# Substitutions in a minibinder against a Clostridium DUF4280 protein

The target, a DUF4280 domain-containing protein from Clostridium: MASEYIVRGAEMKCNCGSNKRKINLPVSHGSYVNEEKCGTTKPILNSDDKTEENISYFGVCPLHGKEEERIDVIDDKGNLISNGKKCKLELGGEWQVTKEDYLVDGKPALTTDSIMFTNCGGIITFLTSGQED

The starting 75-residue minibinder: RRFMKNIKVRKLSENLYLFAVDISKVGDFSTEEPKEYIEETFEEFAKLKGIKIISFFGNVDQKELDRLVEEVKRR

Co-folded model of the target and the binder:
């Protein structure tokens, strides 16, 4: 299907983590989806939104989690994972497959096609654009 | 481990992607296990997303990658 711009609240998944997360944008870049209709409730993310302010850890990660930090989580299927290794969210890569011809605060916008690789061997992708509601 | 950071991606068509792994940092690819791990990860991801992935392991320059993409699109 056609790609959509990512706004705050878009759901993300990491293939090595137990839980989905919603991307956060604490301070808007000043670009919005349907601003005339929706006001400032749907701020668009750009390729610089690649830090722990934007991306939370994905629960527990059996391959690369923190050996010293064990937590209990309920995964997205409702299963209790006891004493799981907390996901070691080591960012440092770049968003790939961004919208190069649409700049948000001087940087390409993120889309539902965008991909980020993590140091834990994971691949972060978007499940939604966040634009619904 | 940190070799996952050196991956560039190009969308070739609706459901075909090029994943280019830069091996110019030789230390990260001194063993076969890292390459096989990457290929298996890509294969699993391709199945989950319903896409096809062409993988390339080499000395990846941004201009070279763009040129290769255009060559593939010409068929």
């Amino acid at each position: 299907m056609a790609s959509e711009y990512i706004v705050r609240g878009a759901e993300m998944k990491c293939n090595c983590g137990s839980n989905k997360r919603k991307i956060n944008l604490p301070v808007s870049h000043g670009s919005y989806v349907n601003e005339e209709k929706c006001g400032t409730t749907k701020p668009i993310l750009n390729s610089d939104d690649k830090t722990e302010e934007n991306i939370s850890y994905f629960g527990v990660c059996p391959l690369h989690g923190k050996e010293e930090e064990r937590i209990d989580v309920i995964d997205d299927k409702g299963n209790l994972i006891s004493n799981g290794k907390k996901c070691k969210l080591e960012l440092g890569g770049e968003w790939q497959v961004t919208k190069e011809d649409y700049l948000v605060d001087g940087k390409p916008a993120l889309t539902t096609d965008s991909i980020m690789f993590t140091n834990c061997g994971g691949i972060i992708t978007f499940l939604t654009s966040g634009q619904e509601d | 481990r940190r070799f996952m950071k050196n991956i560039k991606v190009r969308k070739l068509s609706e459901n075909l992607y090029l994943f280019a792994v830069d091996i110019s940092k030789v230390g990260d690819f001194s063993t076969e296990e890292p390459k096989e791990y990457i290929e298996e990860t890509f294969e699993e991801f391709a199945k989950l997303k319903g896409i096809k992935i062409i993988s390339f392991f080499g000395n990846v320059d941004q201009k070279e990658l763009d040129r290769l993409v255009e060559e593939v699109k010409r068929r």

The site centred on target Phe117, with Val97, Ile115 and Ile123 extending the hydrophobic surface and Gln96, Asp113 and Asn119 offering polar partners. The binder met it mainly with its N-terminal loop, first two strands and first helix. All structures and outcomes here were computed, and none was checked by experiment.

Each trial was compared with the reference, the best design so far, initially the starting sequence. Substitutions were carried forward only where stated.

## Trial 1: p.Arg2Lys/p.Lys5Gly/p.Thr41Tyr/p.Phe42Gln

Binder Arg2 and Lys5 lay against target Asn119, while Thr41 met target Ile123 and Phe42 grazed target Phe117. Predicted affinity decreased sharply, and the binder could not be placed reliably. Tyrosine may have crowded the interface, or glutamine loosened the helix's packing, but no substitution was isolated.

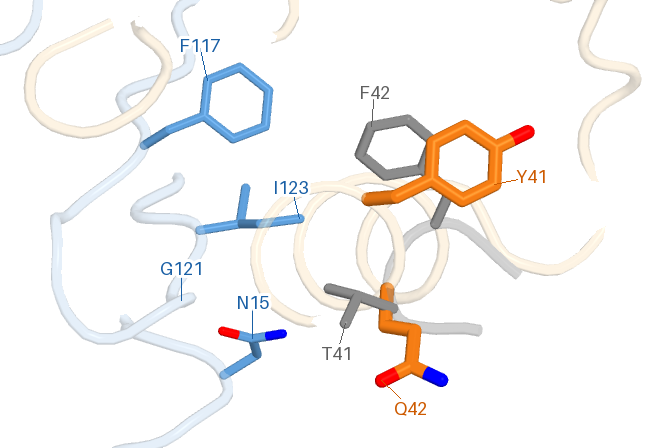
The p.Thr41Tyr/p.Phe42Gln substitutions, overlaid on the reference pose near target Phe117 and Ile123, with old side chains gray, new ones orange and target residues blue. Throughout, dashed lines are the polar contacts of just the one model drawn; only those that persist from model to model count as bonds in the text.

## Trial 2: p.Tyr37His/p.Thr41Tyr/p.Phe45Asn

On the binder's helix, Tyr37 brushed target His64 and Gly121, Thr41 touched target Ile123, and Phe45 covered target Ile115, Ile123 and Thr125. The modelled interaction got much weaker. No dependable pose emerged, though a small, polar asparagine would plausibly cover those isoleucines poorly.

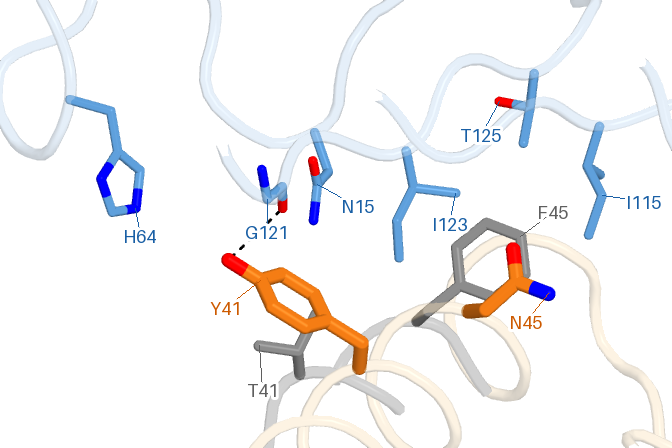
The p.Thr41Tyr/p.Phe45Asn substitutions beside target Ile115, Ile123 and Thr125.

## Trial 3: p.Ile7Leu

Ile7, in the binder's first strand, rested on target Phe117. Leucine alone caused a large decrease in predicted affinity, leaving the pose uncertain. Since these side chains are isomers, shape probably mattered: isoleucine branches at its beta carbon, which also suits strands.

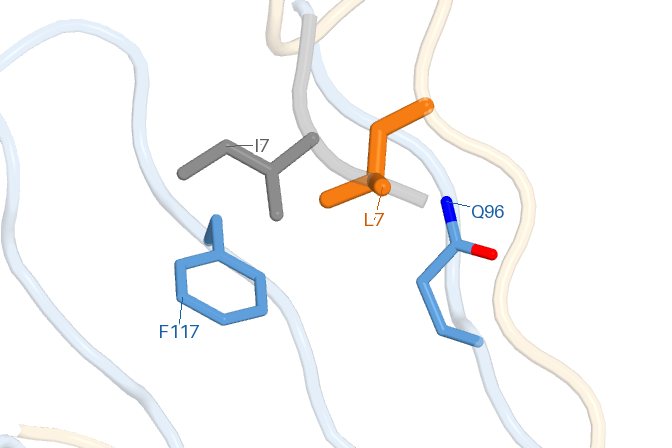
The p.Ile7Leu substitution near target Gln96 and Phe117.

## Trial 4: p.Met4Arg/p.Thr41Leu/p.Ile51Glu

Binder Met4 contacted target Phe117 and Gly121, Thr41 met target Ile123, and loop residue Ile51 had no lasting partner. The modelled interaction weakened. Without a trustworthy pose, the cost of placing arginine's charge near hydrophobic surface remained only one possible cause.

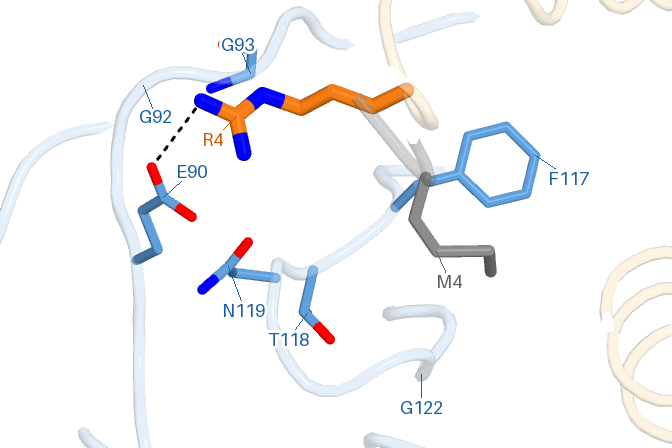
The p.Met4Arg substitution among target Glu90, Phe117 and Asn119.

## Trial 5: p.Glu14Tyr

From a binder loop, Glu14 hydrogen-bonded to the backbone of target Met1. Predicted affinity was essentially unchanged. Tyrosine made no persistent contact, suggesting that the lost bond had contributed little.

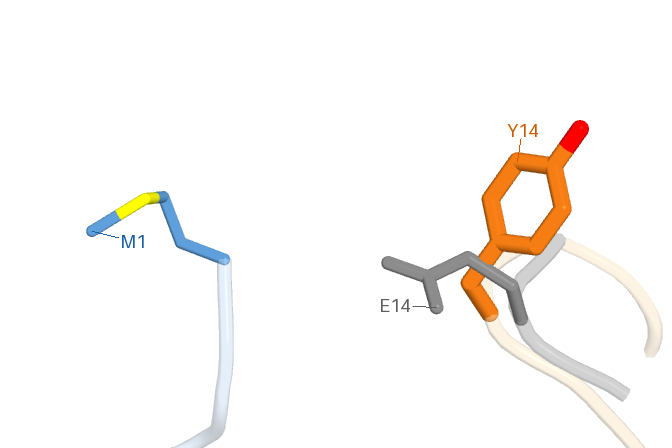
The p.Glu14Tyr substitution with target Met1.

## Trial 6: p.Met4Leu/p.Val9Pro/p.Tyr37Leu

Binder Val9 made a backbone hydrogen bond to target Gln96 and nestled against Val97 and Phe117. Binder Met4 also touched that ring, while Tyr37 skimmed target His64. Predicted affinity fell steeply, with no clear binding geometry. Proline lacks an amide hydrogen and may have disrupted the strand, although it was not tested alone.

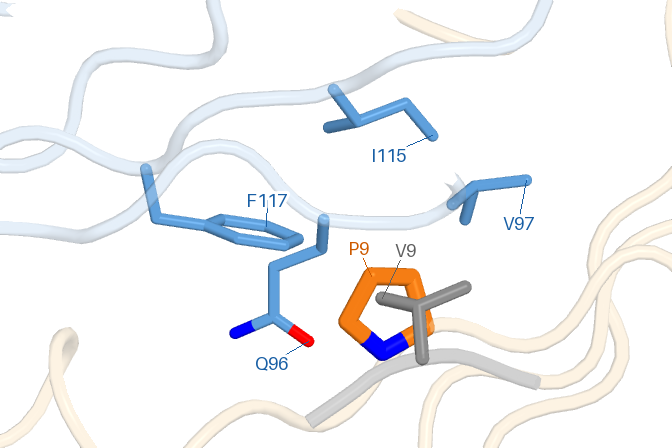
The p.Val9Pro substitution facing target Gln96, Val97 and Phe117.

## Trial 7: p.Phe42Tyr

Phe42, on the binder's helix, only just reached target Phe117. Adding a hydroxyl weakened the modelled interaction. The new contacts were unresolved, but the polar group may have been buried without a partner.

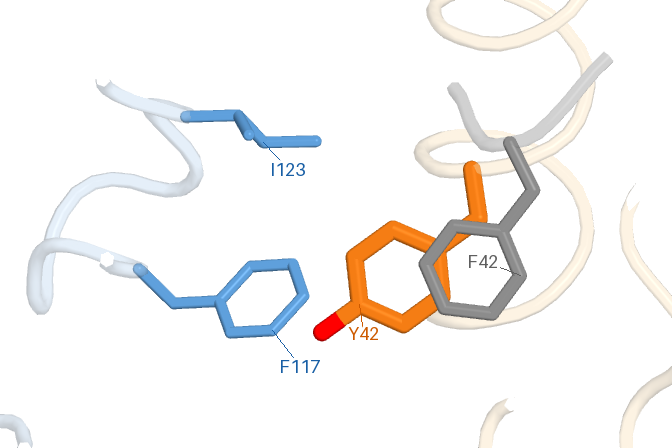
The p.Phe42Tyr substitution near target Phe117 and Ile123.

## Trial 8: p.Arg1Met/p.Arg2Lys/p.Lys8Arg/p.Lys49Thr

Binder Arg2 leaned on target Asn119, while Arg1, Lys8 and Lys49 grazed target Asn119, Gln96 and Phe126, respectively. The modelled interaction stayed about as strong. Binder Met1 formed a hydrogen bond between its backbone and that of target Asn119 and touched target Gly121, whereas Lys2 held no steady contact. Gains and losses, here and elsewhere, may have cancelled.

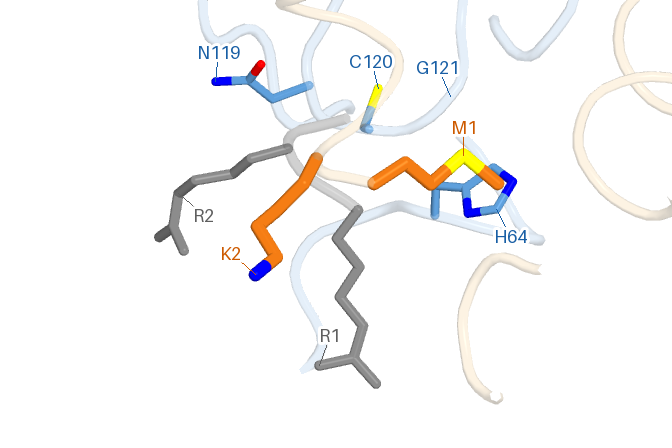
The p.Arg1Met/p.Arg2Lys substitutions beside target Asn119 and Gly121.

## Trial 9: p.Val9Lys

Binder Val9 sat against target Gln96, Val97 and Phe117. With lysine there, predicted affinity decreased greatly and no convincing pose remained. A long, charged side chain probably could not replace compact valine on this largely nonpolar patch.

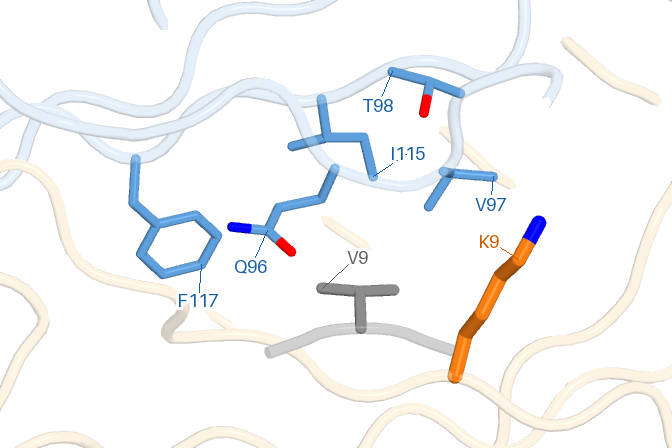
The p.Val9Lys substitution among target Val97, Ile115 and Phe117.

## Trial 10: p.Met4Tyr/p.Lys8Leu/p.Phe19Tyr/p.Phe45Leu

Binder Met4 and Phe19 touched target Phe117, Lys8 brushed target Gln96, and Phe45 spanned target Ile115 and Ile123. Predicted affinity decreased. Altered packing over the hydrophobic centre was a possible cause, but the uncertain pose offered no specific explanation.

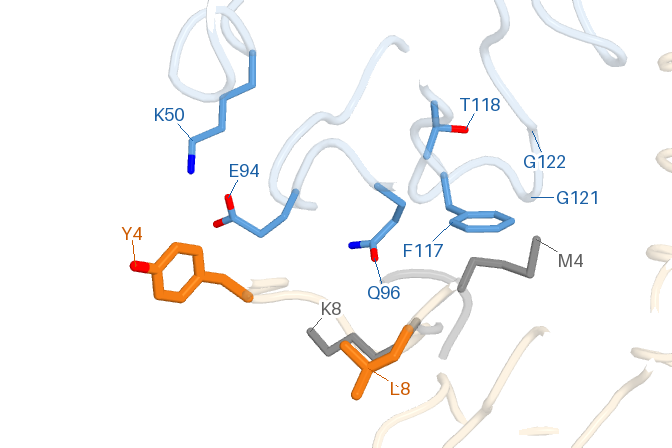
The p.Met4Tyr/p.Lys8Leu substitutions, overlaid on the reference pose near target Gln96 and Phe117.

## Trial 11: p.Met4Tyr/p.Ile7Val/p.Val9Lys/p.Lys11Pro

Binder Met4, Ile7 and Val9 gathered around target Phe117, and Lys11 formed a salt bridge with target Asp113. The modelled interaction became far weaker, and its geometry unreliable. Lysine at position 9 had been damaging alone, and proline could not have preserved the salt bridge.

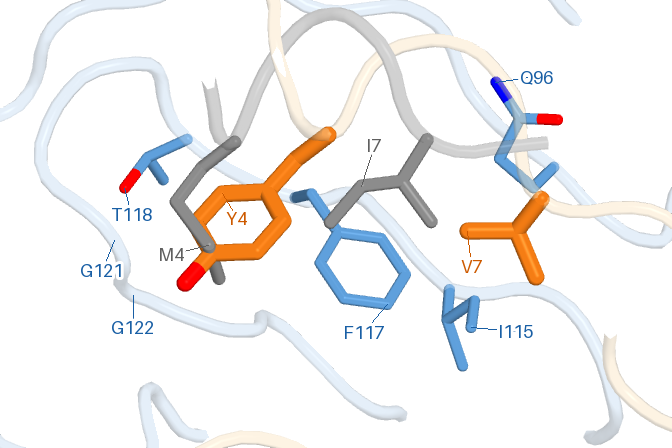
The p.Met4Tyr/p.Ile7Val substitutions around target Phe117.

## Trial 12: p.Arg2Ala/p.Met4Glu/p.Ile7Tyr/p.Phe19Val

Binder Arg2 met target Asn119, while the other three residues contacted target Phe117. A large drop in predicted affinity followed, without a credible pose. Changing size and polarity together probably spoiled the fit around that ring.

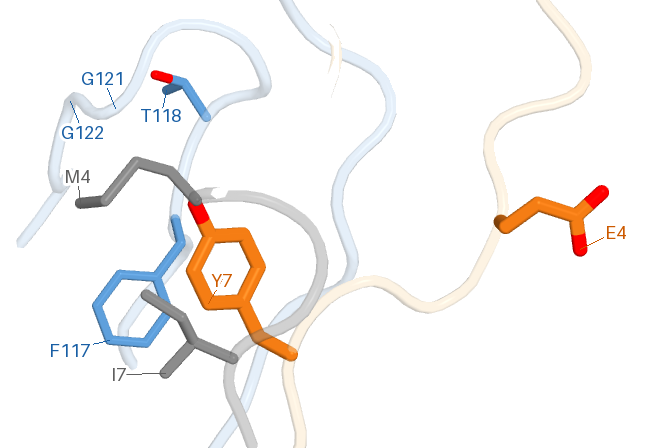
The p.Met4Glu/p.Ile7Tyr substitutions near target Phe117 and Gly121.

## Trial 13: p.Tyr17Trp

Tyr17, in the binder's second strand, lightly touched target Val97 and Asp113. Predicted affinity increased, and this variant became the reference. Tryptophan packed against both residues, probably because its larger ring system reached surface that tyrosine only skimmed. Elsewhere, binder Met4 traded target Gly121 for Leu91 and Gly92, and binder Glu14 lost its bond to target Met1.

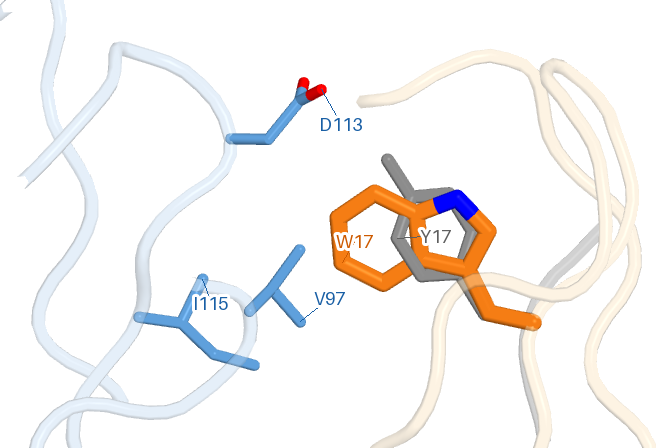
The p.Tyr17Trp substitution beside target Val97, Asp113 and Ile115.

## Trial 14: p.Phe3Leu/p.Ile7Gln/p.Phe45Trp

Binder Phe3 contacted target Asn119 and Gly121, Ile7 met target Gln96 and Phe117, and Phe45 covered target Ile115, Ile123 and Thr125. The modelled interaction weakened greatly, leaving no reliable placement. Polar glutamine beside target Phe117, or excess bulk on the helix, could have been responsible.

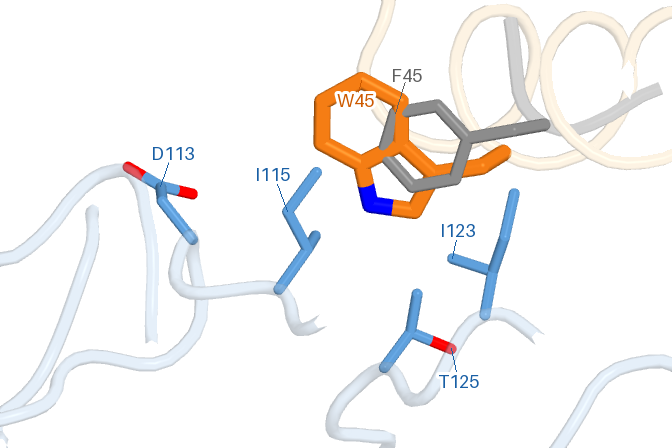
The p.Phe45Trp substitution facing target Ile115, Ile123 and Thr125.

## Trial 15: p.Arg1Ser/p.Leu12Ile/p.Glu32Lys/p.Thr41Ile

Binder Arg1 had a backbone hydrogen bond to target Asn119 and Thr41 rested on target Ile123; Leu12 and Glu32 had no stable target partners. The modelled interaction got stronger, and all four substitutions entered the reference.

Binder Ser1 bonded backbone to backbone with target Asn119, and Trp17 reached target Ile115. Isoleucine might suit the nonpolar surroundings better than threonine, but here it only grazed target Ile123, so the contacts did not clearly explain the gain.

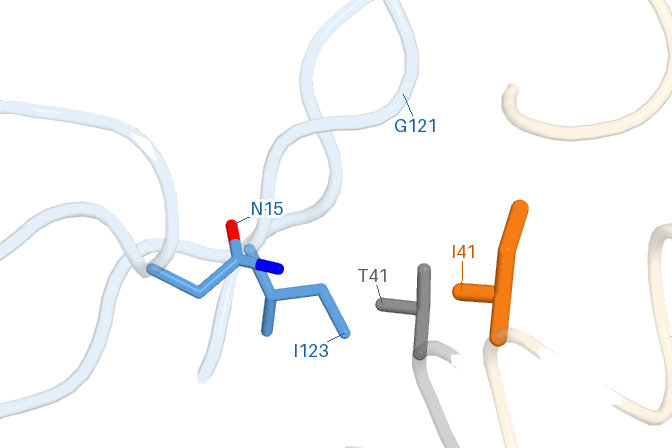
The p.Thr41Ile substitution near target Gly121 and Ile123.

## Trial 16: p.Met4Asn/p.Gly27Lys/p.Thr31Ser

Binder Met4 lay against target Phe117 and Gly121, while loop residues Gly27 and Thr31 made no sustained target contact. Predicted affinity rose, making this the new reference.

Binder Asn4 hydrogen-bonded to the backbone of target Glu90 and Leu91 and fitted against Gly93, Phe117, Thr118 and Asn119. Binder Phe3 gained packing with target Phe117 and Gly121 and a backbone hydrogen bond to Asn119. A short amide satisfying exposed backbone groups was a plausible reason, though its effect was not separated from the other substitutions.

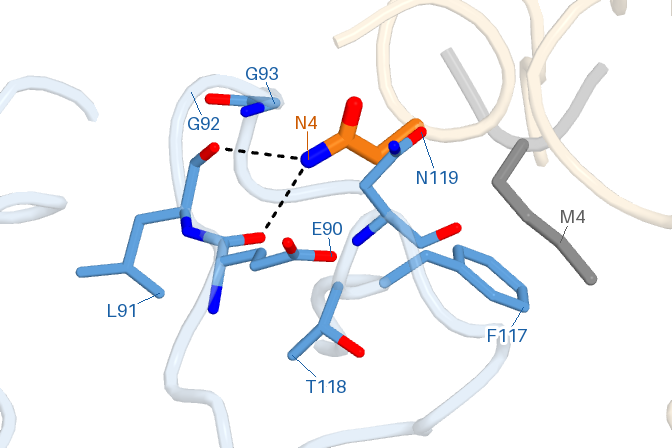
The p.Met4Asn substitution among target Glu90, Leu91 and Phe117.

## Trial 17: p.Ile7Phe

Binder Ile7 touched target Phe117 and made a backbone hydrogen bond to target Gln96. Phenylalanine decreased predicted affinity. It kept those contacts, and others appeared elsewhere, but binder Asn4 lost its bonds to target Glu90 and Leu91, and binder Phe3 left target Phe117. The larger ring may have displaced the binder's N-terminal loop.

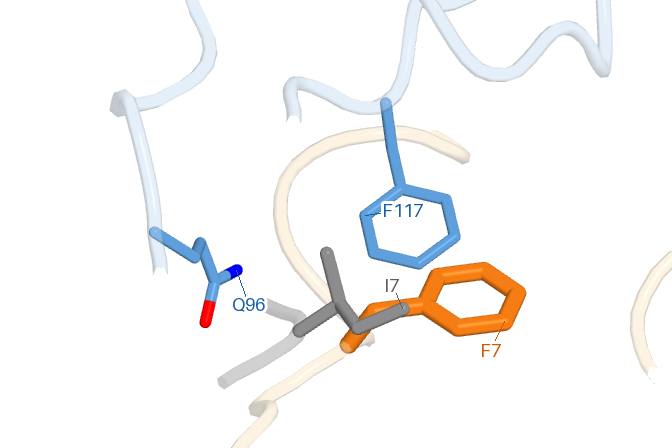
The p.Ile7Phe substitution beside target Gln96 and Phe117.

## Trial 18: p.Ser1Arg/p.Lys5Glu/p.Val9Lys/p.Phe45Leu

Binder Ser1 now lacked a steady partner, and Lys5 touched target Gly92. Binder Val9 met target Gln96, Val97, Ile115 and Phe117, while Phe45 covered target Ile115 and Ile123. The modelled interaction got much weaker. No pose was dependable, but charge at position 9 was again a likely contributor.

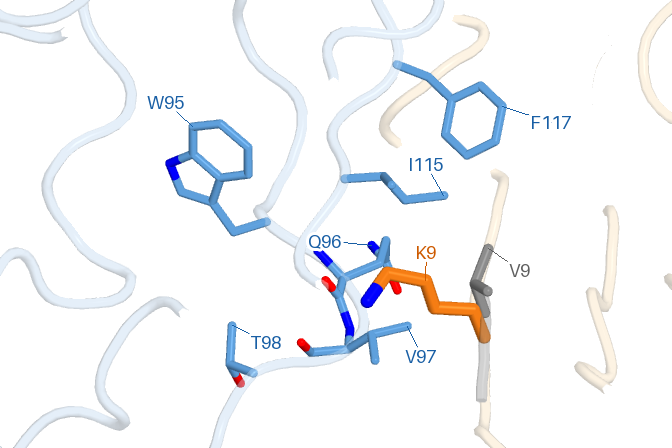
The p.Val9Lys substitution, overlaid on the reference pose near target Val97, Ile115 and Phe117.

## Trial 19: p.Ser1Arg

Ser1, at the binder's N terminus, had no consistent target contact. Restoring arginine lowered predicted affinity. It merely brushed target Asn119, while binder Phe29 lost target Gly121 and binder Phe45 gained target Thr125. The longer side chain may have disturbed loop packing in this background, though the contacts left the cause unclear.

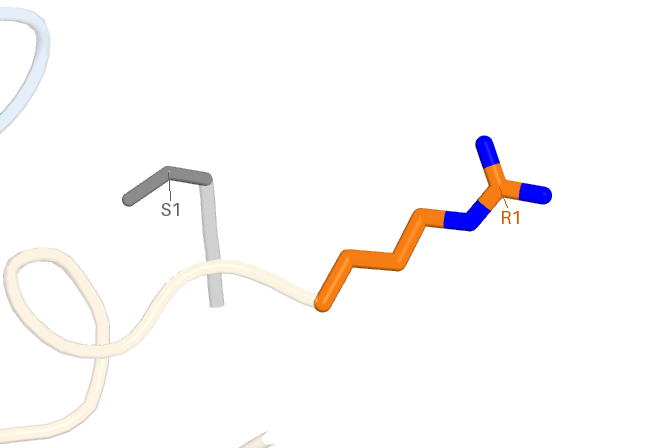
The p.Ser1Arg substitution, with the old binder overlaid on the new pose and no target residue near enough to draw.

## The final design

The best design came from trial 16: SRFNKNIKVRKISENLWLFAVDISKVKDFSSKEPKEYIEEIFEEFAKLKGIKIISFFGNVDQKELDRLVEEVKRR

It combined the substitutions of trials 13, 15 and 16. Its predicted affinity was far higher than that of the start, and its interface was confidently modelled.

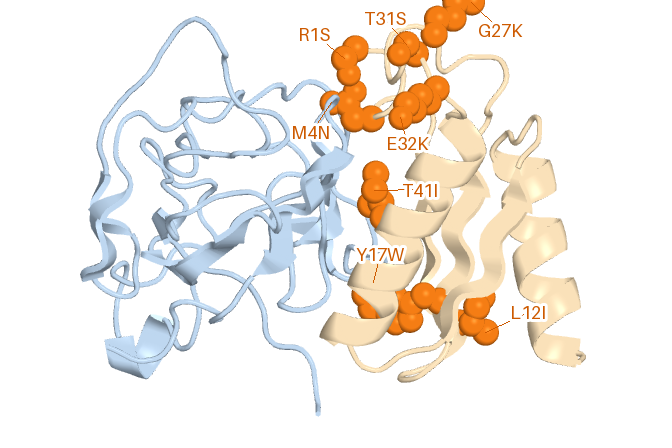
The final complex, with the target pale blue, the binder pale orange and side chains differing from the start as orange spheres.

## What this target wants from a binder

The predictions favored closely fitted hydrophobic cover over target Phe117, supplied by binder Phe3, Ile7, Val9, Phe19 and Phe42. Beta-branched residues suited positions 7 and 9, which also made backbone hydrogen bonds to target Gln96. On the helix, Phe45 covered target Ile115 and Ile123, with Ile41 alongside.

Around that centre, the models favored a large aromatic at binder position 17, against target Val97, Asp113 and Ile115. The best design also used Asn4 to hydrogen-bond to the target's backbone, and Lys11 and Lys49 to form salt bridges with target Asp113, although these were never tested singly. In that design, serine was preferred to arginine at position 1.

The predictions argued against lysine at binder position 9, leucine or phenylalanine at 7, and tyrosine at 42. Proline in the first strand and replacements for Phe45 also looked unfavorable, though only in combination with other substitutions.